A phenylalanine on a strand, flanked by loops bearing methionines and lysines, marks this binding site on a Single Cache domain-containing protein. The binder is a 63-residue miniprotein that meets the site mainly through its first helix. Every structure and every change in binding described here is predicted, with none measured.

Target sequence: MGRFSAKLLPAIIGMLVCAPFAQAAGEHGTEAEAQDMVKKAVALVKSAGAEKAYKVFTDHPDGAFKEKDLYVFVYDFEGNCLAQGANAKMVGKNLMSMKDVDGNAFIKGMIDLVKTSSKGWYGPYKFNNPATQSYELKRSYCERGAGDSMVCVGTYFEKK

Starting binder: NEGLASFVKLAALFKFDDIEDIDAVPDGDDPYVYKATINFEDGTSEIYRATIDGNKVKFERIQ

## Step 1: K15Q

Binder Lys15, in the first helix, only grazes target Lys89. The calculation is indifferent to glutamine, so the starting design remains the running best. Gln15 grazes the same lysine, suggesting that charge matters little here.

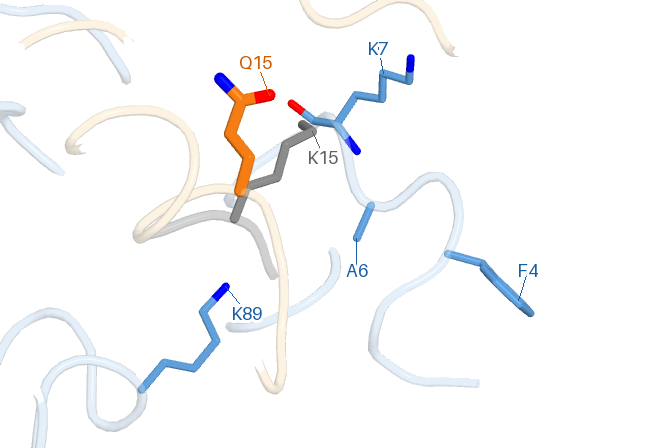
K15Q, with the old side chain in gray, the new in orange, and target Phe4, Ala6, Lys7 and Lys89 in blue. These views use one predicted model apiece and draw its polar contacts as dashes; the text goes by what most predictions agree on, which may be fewer bonds.

## Step 2: L13F

In the same helix, binder Leu13 rests against target Lys93. Predicted binding is about the same with phenylalanine, and leucine stays. The ring also reaches target Met90, but hydrogen bonds from binder Ser6 and Phe14 disappear, perhaps offsetting the added packing.

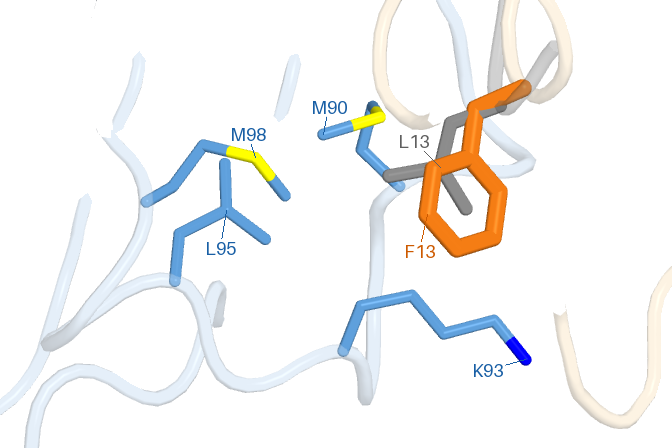
L13F beside target Met90, Lys93, Leu95 and Met98.

## Step 3: F40Q

Phe40, on the binder's second strand, has no lasting contact with the target. Glutamine brings neither a predicted gain nor a loss and is set aside. It makes no lasting contact either, and neighboring Glu41 loses its salt bridge to target Lys93 at no apparent cost.

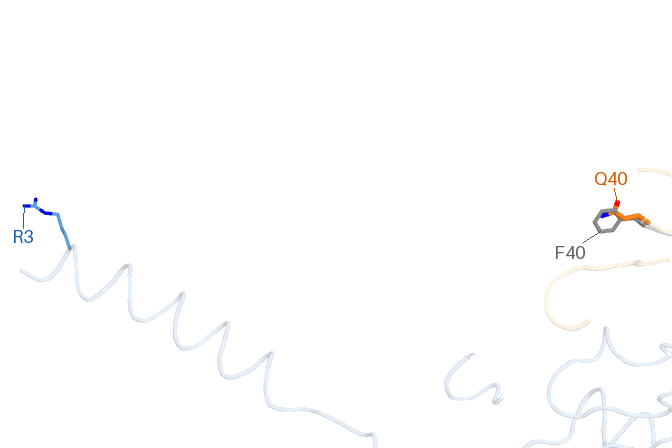
F40Q near target Arg3.

## Step 4: D17E

Binder Asp17 lies in a loop, touching target Lys89 and forming a salt bridge with it. The longer glutamate is expected to leave affinity much as it is, and is not kept. Glu17 retains the contact without the bridge, so that ion pair seems to contribute little.

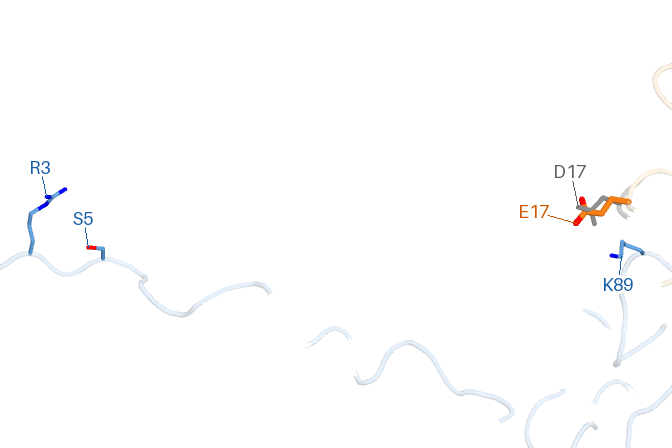
D17E with target Arg3, Ser5 and Lys89.

## Step 5: S6D

Ser6, in the binder's first helix, leans on target Lys99 and hydrogen-bonds to its backbone. Aspartate gives a large predicted gain, making this the running best.

Asp6 keeps the hydrogen bond and now lies against target Met98. Binder Leu10, Leu13 and Lys56 gain contacts with target Asn128, Asn87 and Thr132, respectively, while some others along the helix lapse. A negative charge near target Lys99 may help, although Asp6 forms no salt bridge in the model.

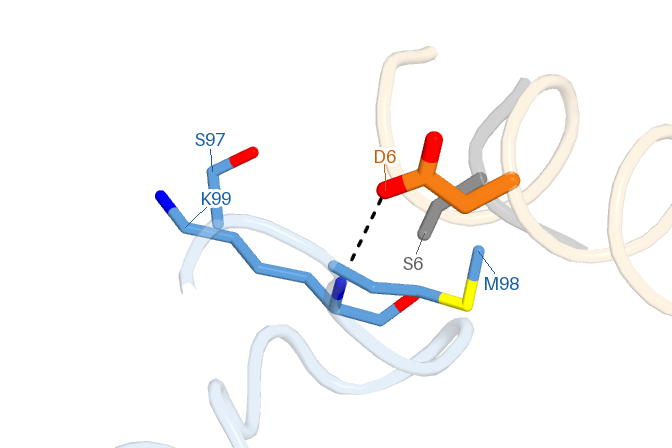
S6D beside target Ser97, Met98 and Lys99.

## Step 6: A11I

Binder Ala11, midway along the helix, makes no persistent target contact. Isoleucine is favored by the calculation and joins Asp6 in the running best. Its branched side chain reaches target Asn128, probably filling space that alanine leaves empty. Meanwhile, the salt bridge to target Lys89 passes from binder Asp18 back to Asp17.

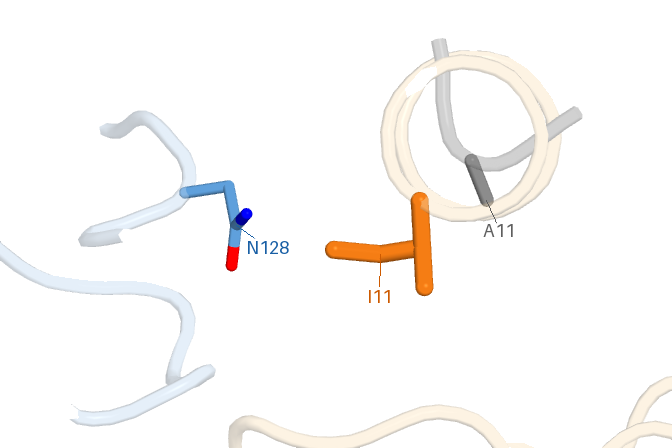
A11I next to target Asn128.

## Step 7: F7R

The ring of binder Phe7 extends from the helix to target Val101 and Tyr135. Arginine makes no appreciable difference to predicted binding, so phenylalanine stays. Arg7 touches the same pair, its long hydrocarbon stem perhaps standing in for the ring.

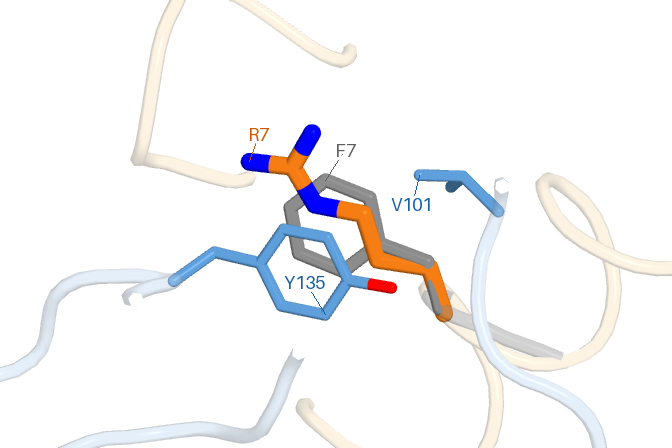
F7R with target Val101 and Tyr135.

## Step 8: E20K

Glu20, on the binder's first strand, sits clear of the target. Reversing its charge is neutral in the calculation, and the swap is dropped. Lys20 is also out of reach, which likely explains the result.

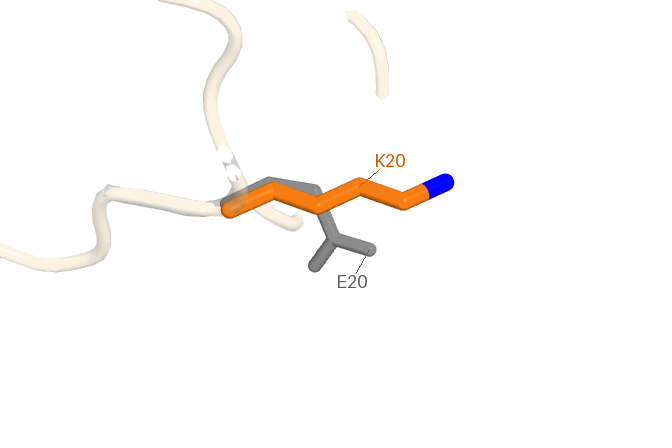
E20K, with no target residue near enough to draw.

## Step 9: I11Y

Binder Ile11, which rests on target Asn128, becomes tyrosine. The swap is expected to reduce affinity, and isoleucine is retained. Tyr11 leaves Asn128 for target Gln133, touching it and hydrogen-bonding to its backbone. Since neither alanine nor tyrosine engages Asn128, that contact seems more valuable than bulk or a new hydrogen bond.

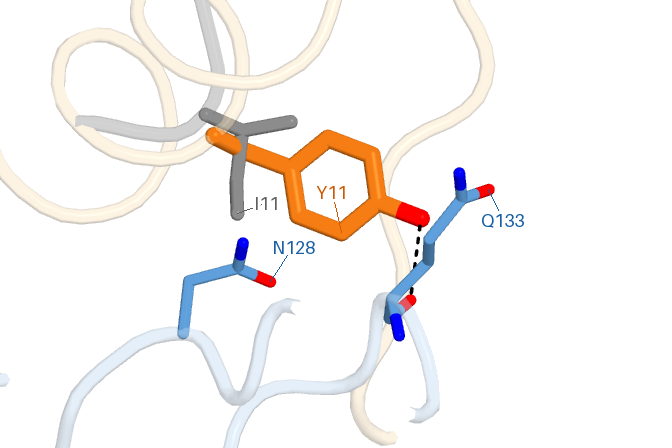
I11Y near target Asn128 and Gln133.

## Step 10: K56P

From the binder's fourth strand, Lys56 hydrogen-bonds to target Ser134 and the backbones of Thr132 and Gln133. Proline causes a large predicted loss and is discarded. The model cannot place this variant reliably, so its contacts are unknown. Proline lacks both lysine's amino group and a backbone NH, and may distort the strand as well as remove those bonds.

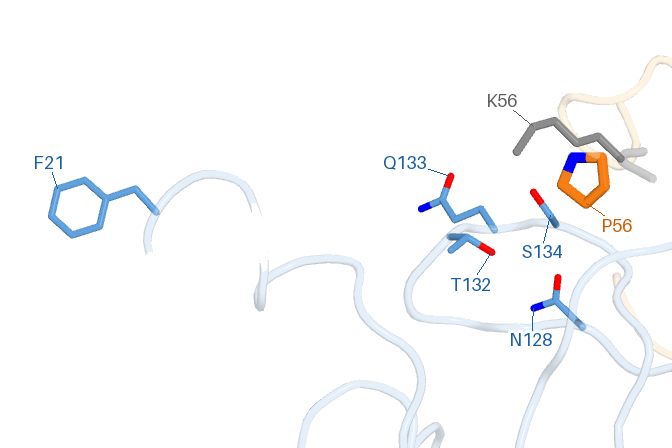
K56P with target Asn128, Thr132, Gln133 and Ser134.

## Step 11: D6N

Binder Asp6 touches target Met98 and bonds to the Lys99 backbone; asparagine offers a similar shape without the charge. The calculation strongly disfavors it, and Asp6 stays. Asn6 makes the same local contacts, which points to charge as the difference. Nearby, binder Glu2 loses its salt bridge to target Lys99, and binder Leu4 parts from target Val101.

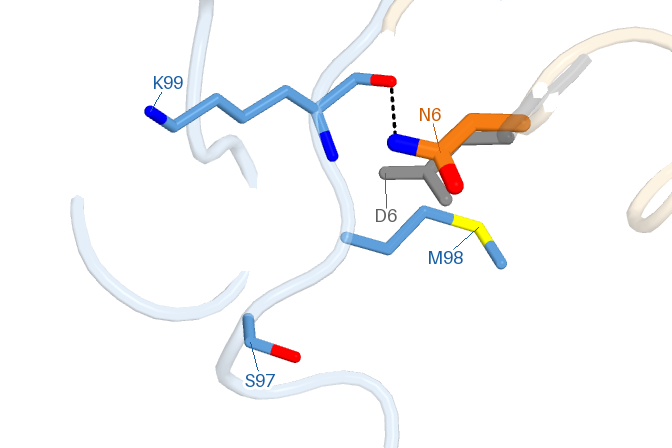
D6N alongside target Ser97, Met98 and Lys99.

## Step 12: F14D

Late in the helix, binder Phe14 nestles among target Asn87, Phe127, Asn128 and Pro130, while its backbone bonds to Lys89. A predicted loss follows the swap to aspartate, leaving the running best unchanged. Asp14 keeps the backbone bond and adds a hydrogen bond to target Gln133, apparently too little to replace the ring's packing.

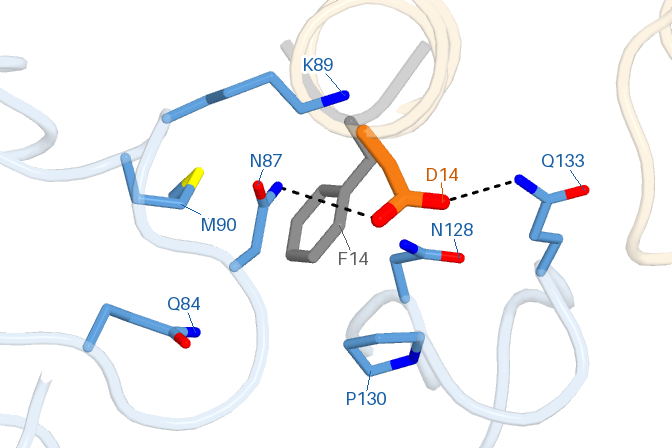
F14D among target Asn87, Lys89, Asn128, Pro130 and Gln133.

## Step 13: K15I

Binder Lys15, still just brushing target Lys89, becomes isoleucine. Computed binding holds level, and lysine remains. Ile15 finds no stable partner, consistent with this side chain contributing little.

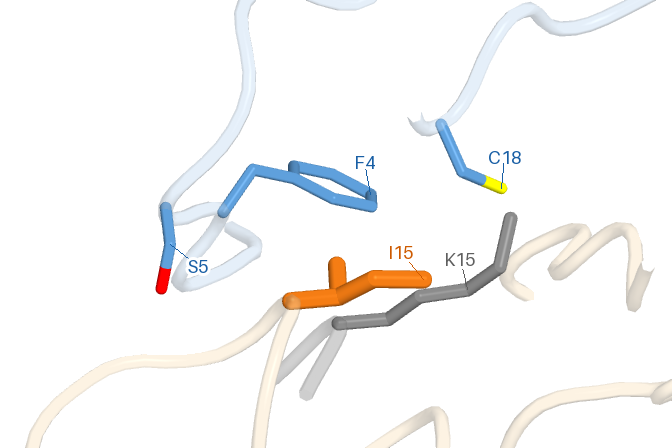
K15I near target Phe4, Ser5 and Cys18.

## Step 14: L4R

Early in the helix, binder Leu4 sits against target Val101. Arginine is expected to enhance affinity and enters the running best. Arg4 only skims Val101 and gains no new partner, so the contacts do not explain the result.

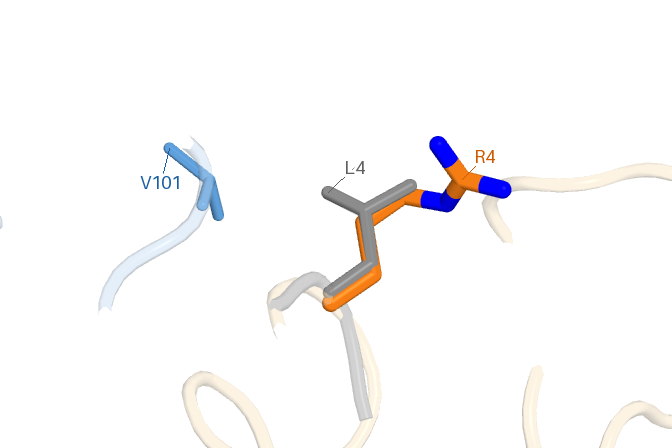
L4R beside target Val101.

## Step 15: D6S

Binder Asp6, lying against target Met98 and bonded to the Lys99 backbone, reverts to serine. The predicted loss is large, so aspartate is kept. Ser6 preserves the bond but shifts its packing to Lys99, and binder Lys56 loses its hydrogen bonds to target Gln133 and Ser134. Both neutral residues fall well short of aspartate, strengthening the case for charge.

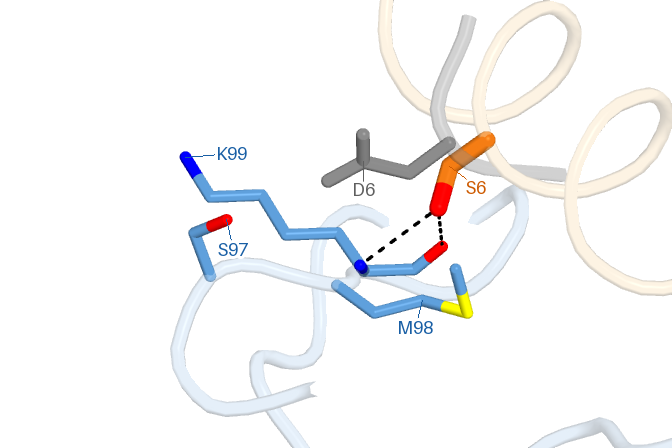
D6S with target Ser97, Met98 and Lys99.

## Step 16: F14A

Binder Phe14 now contacts target Met90 as well as Asn87, Phe127, Asn128 and Pro130. Trimming it to alanine is heavily disfavored by the calculation, and the ring stays. Only the backbone bond to target Lys89 survives. As with aspartate, lost packing is the likely cause, here with no new hydrogen bond to soften it.

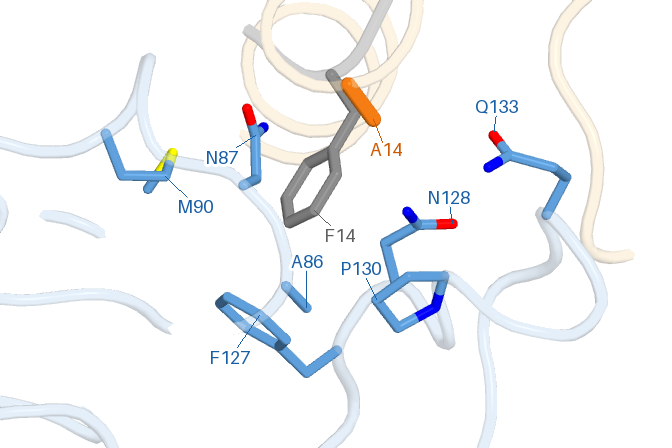
F14A among target Asn87, Met90, Phe127, Asn128 and Pro130.

## The resulting design

The overall best carries L4R, S6D and A11I, a large predicted gain over the start.

Final binder: NEGRADFVKLIALFKFDDIEDIDAVPDGDDPYVYKATINFEDGTSEIYRATIDGNKVKFERIQ

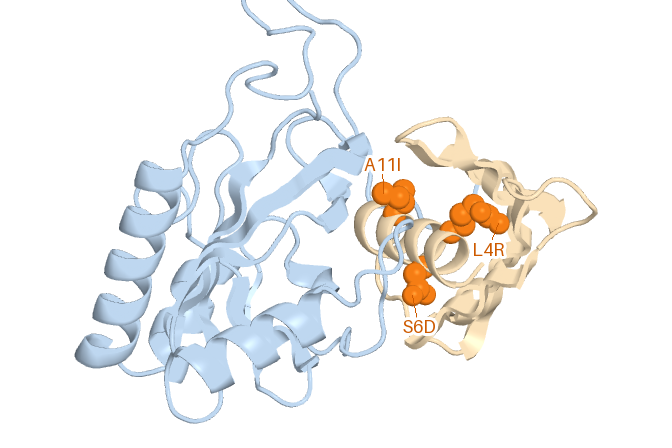
The final complex, with the target in pale blue, the binder in pale orange and the changed side chains as orange spheres.

## What this target wants

The predictions favor a binder helix with aspartate at position 6, beside target Met98 and Lys99, and phenylalanine at 14, against the patch around target Phe127 and Pro130. Between them, a medium-sized hydrophobic residue such as isoleucine at 11 reaches target Asn128. Arginine is preferred to leucine at 4, for unclear reasons. Outside the helix, binder Asn55 and Lys56 hydrogen-bond to the target strand from Gln133 to Tyr135.

Binder positions 7, 13, 15, 17, 20 and 40 tolerate the swaps tried, without predicted benefit. The calculation argues against serine or asparagine at 6, tyrosine at 11, a small or acidic residue at 14, and proline at 56.